Interviewer: The target is a Streptomyces DNA-directed RNA polymerase sigma-70 factor.

Target sequence: MSRPMDNSQGFEDVYRRTYLPVLRFLRRRLPSTAAEDAAAEVFLVAWRNRHELRGKELPWLYGIARRVAANTVRSSDRAGRLDSIRAHHDGGTAPAAEDAVLYRLGAQGVLDRLPAQEQEVLLLVAWDGLSVRDAARVLGCSAGAFRVRMHRARRMLEAAVAADEMQISEVGLPVDGRTR

Starting binder: MSDFEEFLKLFKEIKEKLENTGKSFGEVAEELGLLDNPEGYALAIAAFIYLIVYDPEYFKKAFDDDDDE

Predicted starting complex, target first:
Amino acid sequence: MSRPMDNSQGFEDVYRRTYLPVLRFLRRRLPSTAAEDAAAEVFLVAWRNRHELRGKELPWLYGIARRVAANTVRSSDRAGRLDSIRAHHDGGTAPAAEDAVLYRLGAQGVLDRLPAQEQEVLLLVAWDGLSVRDAARVLGCSAGAFRVRMHRARRMLEAAVAADEMQISEVGLPVDGRTR
Amino acid sequence: MSDFEEFLKLFKEIKEKLENTGKSFGEVAEELGLLDNPEGYALAIAAFIYLIVYDPEYFKKAFDDDDDE
């Protein structure tokens, strides 16, 4: 059975259809300057391994992108992500929009407290829009196992939100309907 | 107007686009320009968490059915 990536013309067609989704996937996980370089690496790896594609192209490419992003994060570390957010700018006379941003930095901290695997489960389906079946393929597990992981990840997120309730409540989002 | 009212307006816009277009959260956030700067990204993450934790309809639609054909 011939796969779409077996020749250069078929690979170029896949590249055109999937470049933006792959870039979005990487931009959510990497600083923007690193995401473009990572996208190029994803497609070099995809070309080299094109005969190994089984099933849908996008979940397979996300599997490659996931691994490329993990390698990039290890070398870039958390410093690169925090450099774009300056906590010392929260000094008193900031505009109202800037104050709201400082409170919302706690939301990123809440998500970041989940183990990477649980974050990935939530992001693949709810943020990236994959079906459960396709997201399971990205992780190399069954759809049933993926659903179990999804429910666990949601419970962990709920617990993290409850532990960091002040950050979200200070933005004024309803948490449990009670006011203090 | 307060920061809370501004966030609620953005959140309602995100939710309306999700419901009316069938696009993913990430696509809606990108179209609204939220992913272009740290402030917008933080707002997008806050809205994302709120939807998963406090909107049972969003979680149900996103996670309970595999309708991919």
């Amino acid at each position: 059975m011939s796969r779409p990536m077996d020749n250069s013309q078929g690979f170029e067609d896949v590249y055109r259809r999937t470049y933006l989704p792959v870039l979005r996937f990487l931009r959510r996980r990497l600083p923007s300057t690193a995401a473009e370089d990572a996208a190029a690496e994803v497609f070099l790896v995809a070309w080299r391994n094109r005969h190994e594609l089984r099933g849908k192209e996008l979940p397979w490419l996300y599997g490659i992108a996931r691994r490329v992003a993990a390698n990039t994060v290890r070398s870039s570390d958390r410093a690169g992500r925090l450099d774009s957010i300056r906590a010392h700018h929260d000094g008193g006379t900031a505009p109202a929009a800037e104050d709201a941003v400082l409170y919302r930095l706690g939301a990123q901290g809440v998500l970041d407290r989940l183990p990477a695997q649980e974050q990935e489960v939530l992001l693949l389906v709810a943020w990236d829009g994959l079906s459960v079946r396709d997201a399971a393929r990205v992780l190399g597990c069954s759809a049933g196992a993926f659903r179990v992981r999804m429910h666990r990840a949601r419970r962990m997120l709920e617990a993290a939100v409850a532990a960091d309730e002040m950050q979200i409540s200070e933005v004024g989002l309803p948490v449990d309907g009670r006011t203090r | 107007m307060s920061d809370f009212e501004e966030f609620l307006k953005l959140f309602k816009e995100i939710k309306e686009k999700l419901e009316n277009t069938g696009k993913s959260f990430g696509e809606v956030a990108e179209e609204l320009g939220l992913l272009d700067n740290p402030e917008g990204y933080a707002l997008a993450i806050a809205a994302f968490i709120y939807l998963i934790v406090y909107d049972p309809e969003y979680f149900k639609k996103a996670f309970d059915d595999d309708d991919d054909e």

Designer: The structures and binding effects here are plausible, but all are computed rather than measured.

Interviewer: Binder I45 touches target A107, Q108, L111 and W127, and binder F63 touches target V125, A126 and M150. Does I45D/F63L weaken or strengthen the predicted grip?

Designer: It strengthens it and becomes the incumbent. D45 forms a salt bridge with target R28, despite the like charge of target D112 nearby. L63 packs against target M150 and H151 and hydrogen-bonds through backbone with R147. Either replacement could be responsible.

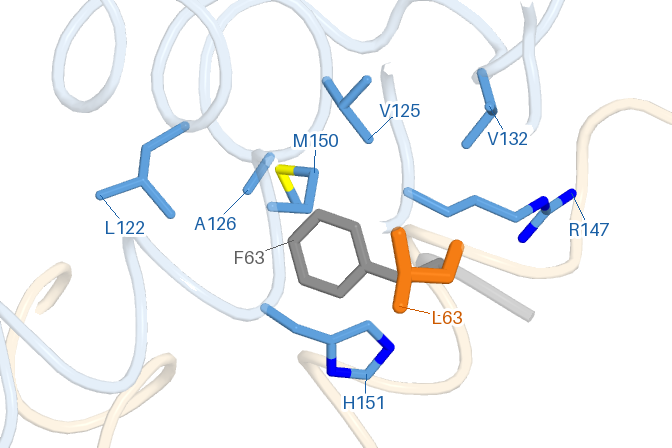
F63L near target R147, M150 and H151, with the old side chain gray, the new one orange and target residues blue. Each close-up shows one of several predicted models, with close polar atoms joined by dashes; some don't hold up in repeat predictions, and the text doesn't count them.

Interviewer: Binder G26 shares a backbone hydrogen bond with target W127, while I52 meets target L122, R154 and L157. Should G26D/I52V be considered a gain-of-binding variant?

Designer: Yes, it gains predicted binding and takes over. D26 keeps the backbone bond and adds a salt bridge to target R24, a plausible source of the gain. The smaller V52 still reaches target R154 and L157.

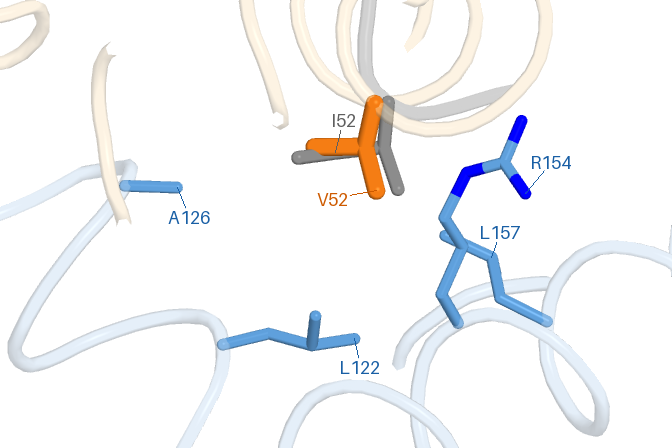
I52V among target L122, A126, R154 and L157.

Interviewer: Next, D26L/A42T replaces that aspartate and an alanine with no steady target contact. Keep it or drop it?

Designer: Drop it; predicted binding suffers badly. T42 touches target A107. L26 keeps the backbone bond but cannot pair with target R24's charge, which may be the cost, even though binder E30 picks up that bridge.

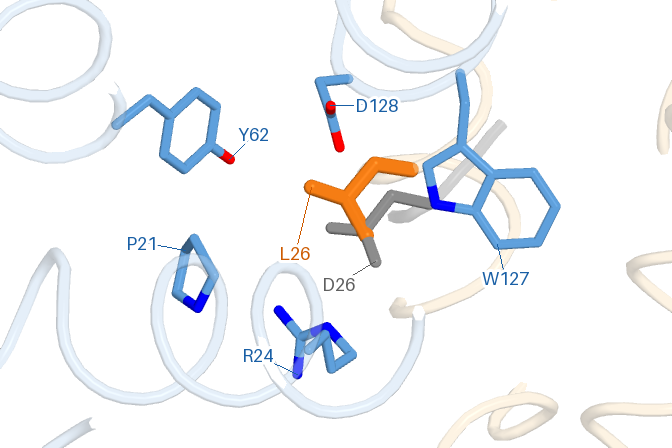
D26L beside target R24, W127 and D128.

Interviewer: Binder F7 rests on target L102 and L173, and A46 on target L105. What does F7I/A46P do to the grip?

Designer: It is predicted to weaken it severely, and no reliable bound arrangement emerges. I suspect the proline, which lacks the backbone NH needed within the binder's third helix.

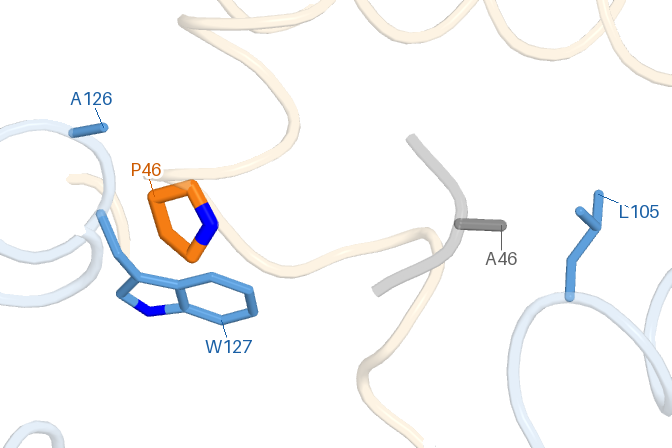
A46P laid onto the incumbent's pose, near target L105, A126 and W127.

Interviewer: Binder F4 touches target V171, E30 target R24, and Y50 target L173, while A62 grazes target V125, A126 and V132. Does F4E/E30A/Y50F/A62V gain binding?

Designer: Yes, in the model, and it is the new incumbent. E4 forms a salt bridge with target R104, and A30 stays against R24. F50 settles on target L105, and V62 on V125 and A126. Better charge pairing and snugger hydrophobic packing could both contribute.

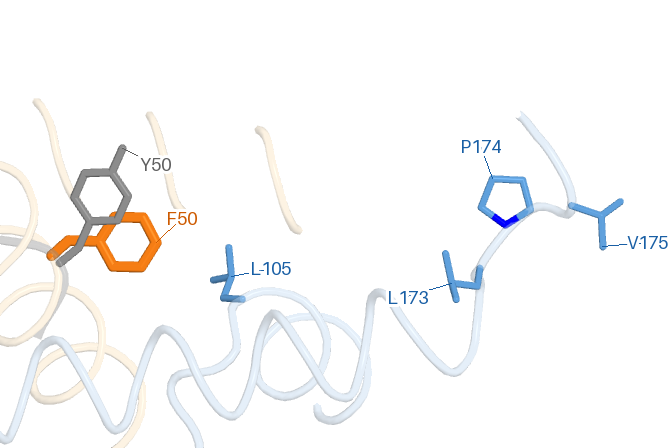
Y50F with target L105, L173, P174 and V175.

Interviewer: Binder L63 contacts target R147, M150 and H151, and D67 forms a salt bridge with that arginine. Would you keep L63H/D67Y?

Designer: No, predicted binding suffers. H63 only brushes target V132, and Y67 finds no steady partner. Losing both the leucine's packing and the charge pair probably loosens this end.

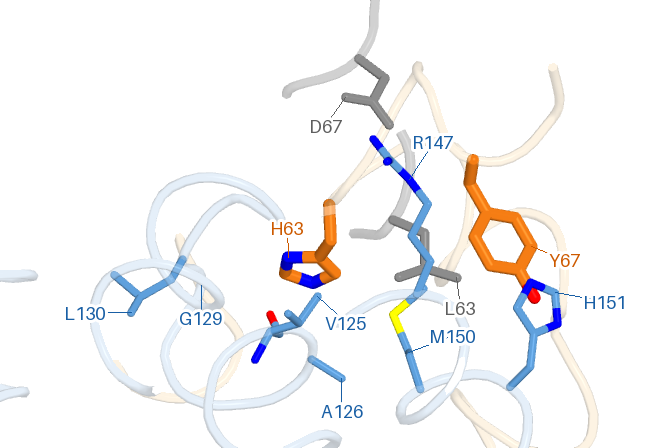
L63H and D67Y near target R147, M150 and H151.

Interviewer: Binder A44 grazes target W127, and F50 lies on target L105. Is the grip weaker or stronger with A44R/F50E?

Designer: Weaker, as modelled. R44 leans on target W127, but E50 has no lasting contact, the binder shifts, and its D45 loses target R28. A carboxylate is probably a poor partner for leucine.

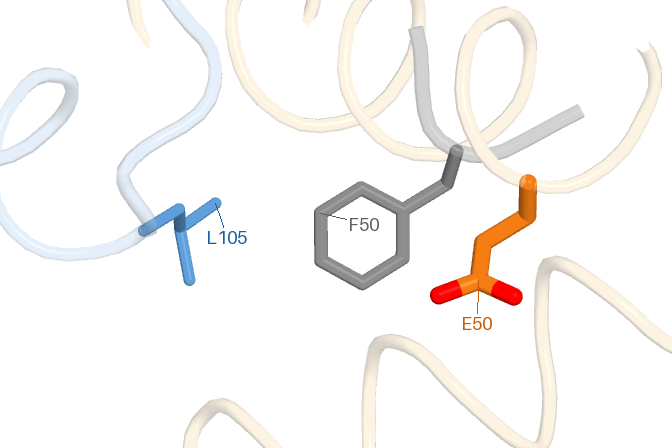
F50E beside target L105.

Interviewer: Binder I49 packs against target A107 and L157. V53 touches target L157 and E158, with a backbone bond to R154. Is I49E/V53D a gain-of-binding variant?

Designer: No, the predicted loss is large, with no dependable pose. Burying acids on this hydrophobic surface is likely costly, and target E158 could repel them.

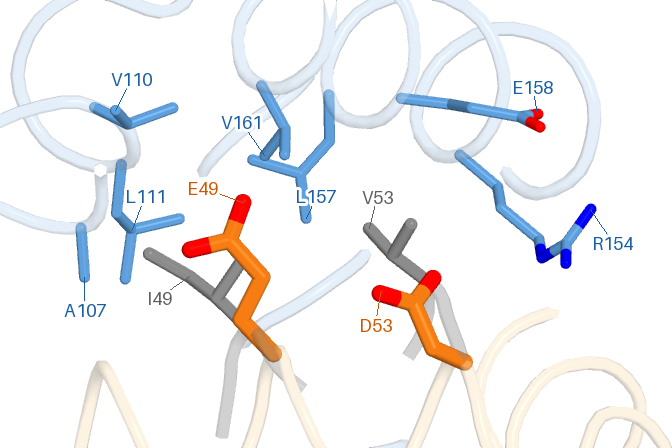
I49E and V53D laid onto the incumbent's pose, near target A107, L157 and E158.

Interviewer: Binder F7 now touches target L105, while Y54 packs against target V161 and hydrogen-bonds to E165. Keep or drop F7I/Y54H?

Designer: Drop it; computed binding declines. I7 moves to target V101, and H54 barely reaches V161 and loses the hydrogen bond, so both may be too short. F7I still permits a pose here, which supports suspecting the proline earlier.

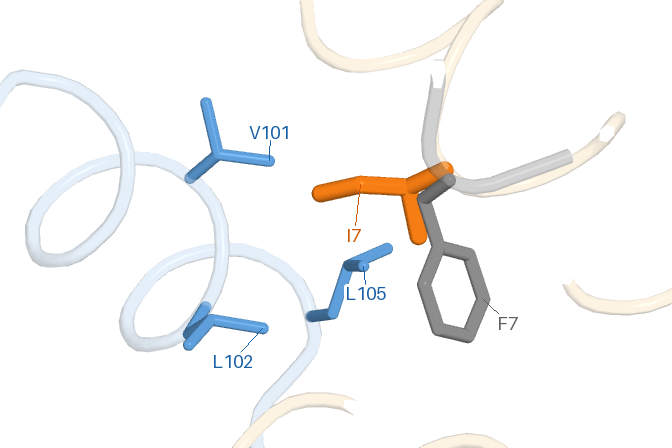
F7I near target V101, L102 and L105.

Interviewer: D3E/F48R/Y54R/Y58Q changes that tyrosine too. Binder D3 touches target V101, F48 sits among target L111, L122, A126 and W127, and Y58 hydrogen-bonds to target A126's backbone. How does the grip respond?

Designer: It weakens drastically in the prediction, leaving no trustworthy pose. Arginine in F48's hydrophobic pocket is a likely cause, though the replacements cannot be separated.

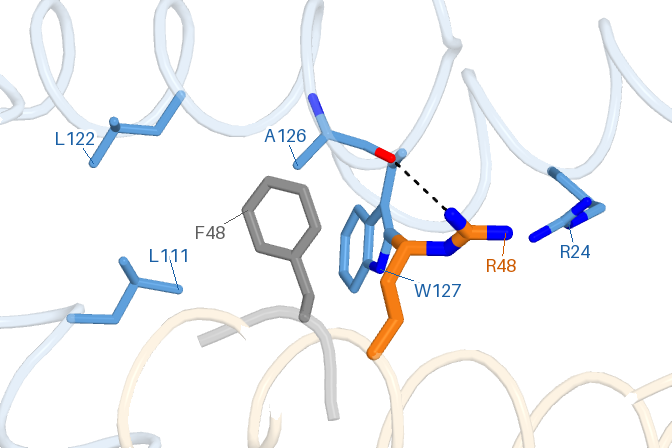
F48R with target R24, L111, L122, A126 and W127.

Interviewer: F48I/V52K/Y54W/D66Y revisits two of those aromatics, plus V52, against target R154 and L157, and D66, against target S131 and V132. Does it gain binding?

Designer: No, it loses heavily in the model, and its placement is uncertain. Isoleucine may underfill the pocket, while K52 would bring positive charge next to target R154.

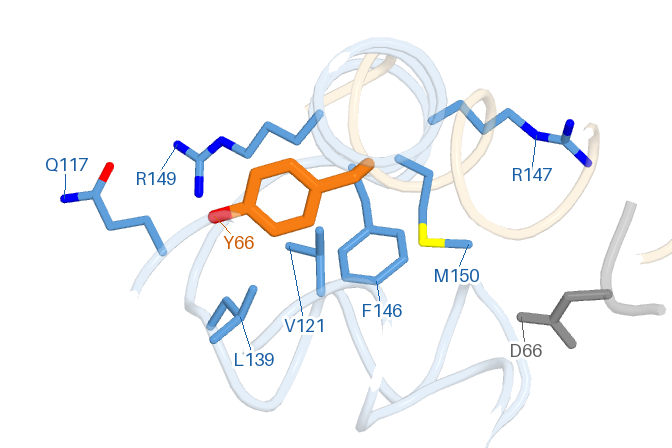
D66Y laid onto the incumbent's pose, near target F146, R147, R149 and M150.

Interviewer: Binder V53 meets target R154, L157 and E158, and V62 meets target V125 and A126. Would you keep V53Q/V62Q?

Designer: No, predicted binding falls sharply. Q53 moves to target V161, Q62 retains only V125, and binder I49 loses target L157. Long polar side chains seem to disrupt the close packing that valines allow.

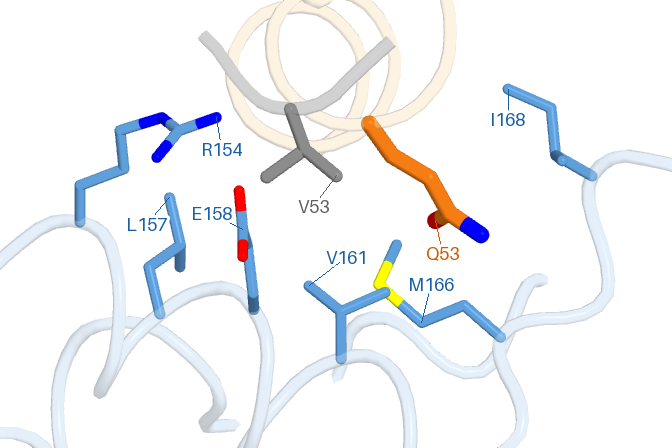
V53Q near target R154, L157, E158 and V161.

Interviewer: Binder D26 pairs with target R24 and bonds to W127's backbone, and A30 also touches that arginine. Does D26S/A30E weaken or strengthen the grip?

Designer: The prediction is that it weakens it. S26 adds a hydrogen bond to target W127's backbone, and E30 takes over the R24 bridge, while binder E4 loses target R104. Moving the acid apparently does not compensate.

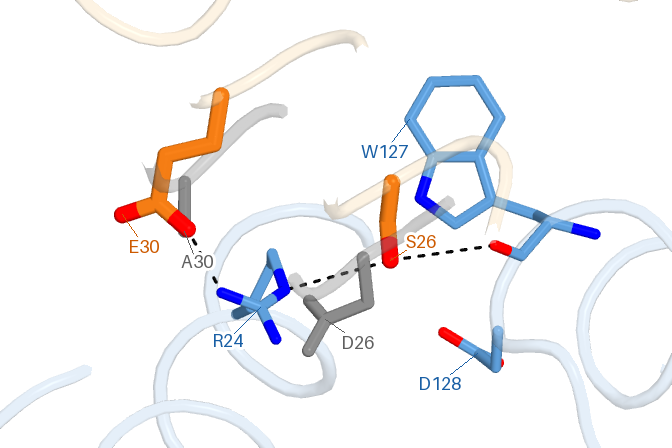
D26S and A30E beside target R24, W127 and D128.

Interviewer: Binder F25 rests on target W127, L35 grazes target R24 and W127, A42 grazes target L102, and V52 sits against target R154 and L157. Is F25M/L35Y/A42R/V52G a gain-of-binding variant?

Designer: No, it loses predicted binding, and the binder shifts. M25 and Y35 gain hydrogen bonds to target A126 and W127 respectively, and R42 pairs with target E98. But G52 gives up the valine's packing and may destabilize its helix, perhaps outweighing those additions.

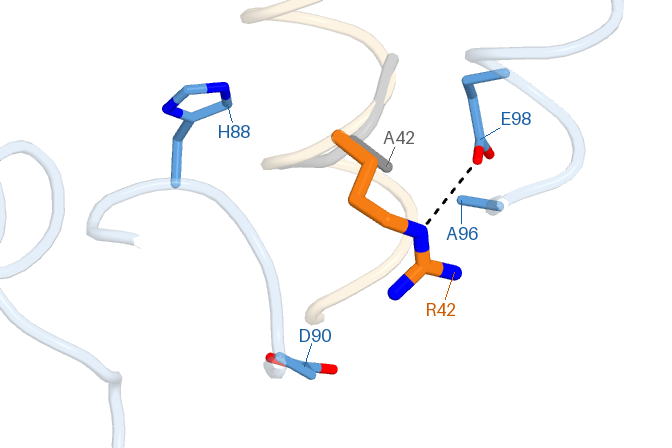
A42R near target A96 and E98, with the old binder laid onto the new pose.

Interviewer: D26S/V52I again replaces the aspartate paired with target R24 and the valine against target R154 and L157. Keep it or drop it?

Designer: Drop it; modelled binding suffers. I52 makes the same contacts as valine, whereas S26 bonds to target W127 but loses R24. Every variant that removes D26 does worse, which points to its salt bridge, although none changes it alone.

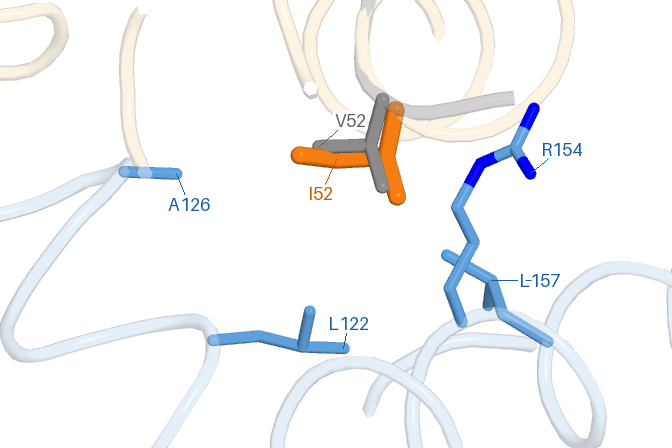
V52I among target L122, A126, R154 and L157.

Interviewer: Which design comes out best overall?

Designer: The incumbent, carrying F4E/G26D/E30A/I45D/Y50F/I52V/A62V/F63L. It is predicted to bind far better than the start, with a confidently modelled interface.

Its sequence: MSDEEEFLKLFKEIKEKLENTGKSFDEVAAELGLLDNPEGYALADAAFIFLVVYDPEYFKKVLDDDDDE

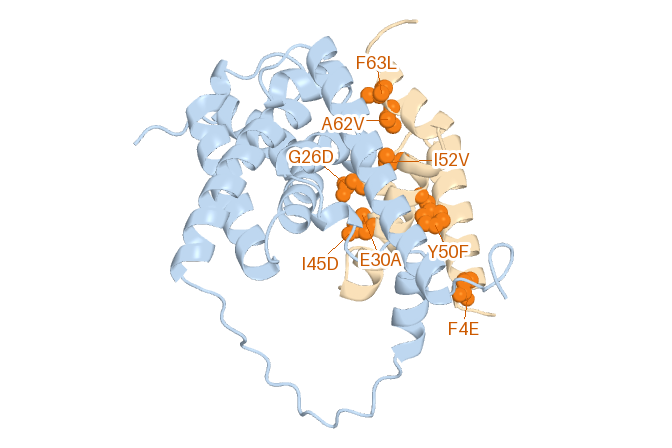
The whole final complex, with the target pale blue, the binder pale orange and side chains that differ from the start as orange spheres.

Interviewer: What does this target want from a binder?

Designer: The predictions favor a hydrophobic core built on the binder's third helix. F48 fills the pocket of target L111, L122, A126 and W127, while I49, V52 and V53 cover target L157. Binder F7 and F50 lie on target L105, and Y54 reaches target V161 and E165. In the fourth helix, compact nonpolar V62 suits target V125 and A126, and L63 suits target M150 and H151.

Around that core, they favor acids facing target arginines: D26 with R24 has the best support, alongside E4 with R104, D45 with R28 and D67 with R147.

They disfavor charged or polar replacements in the core, proline or glycine in the third helix, and shrinking the contacting aromatics. Since replacements always come in groups, each single-position preference remains an inference.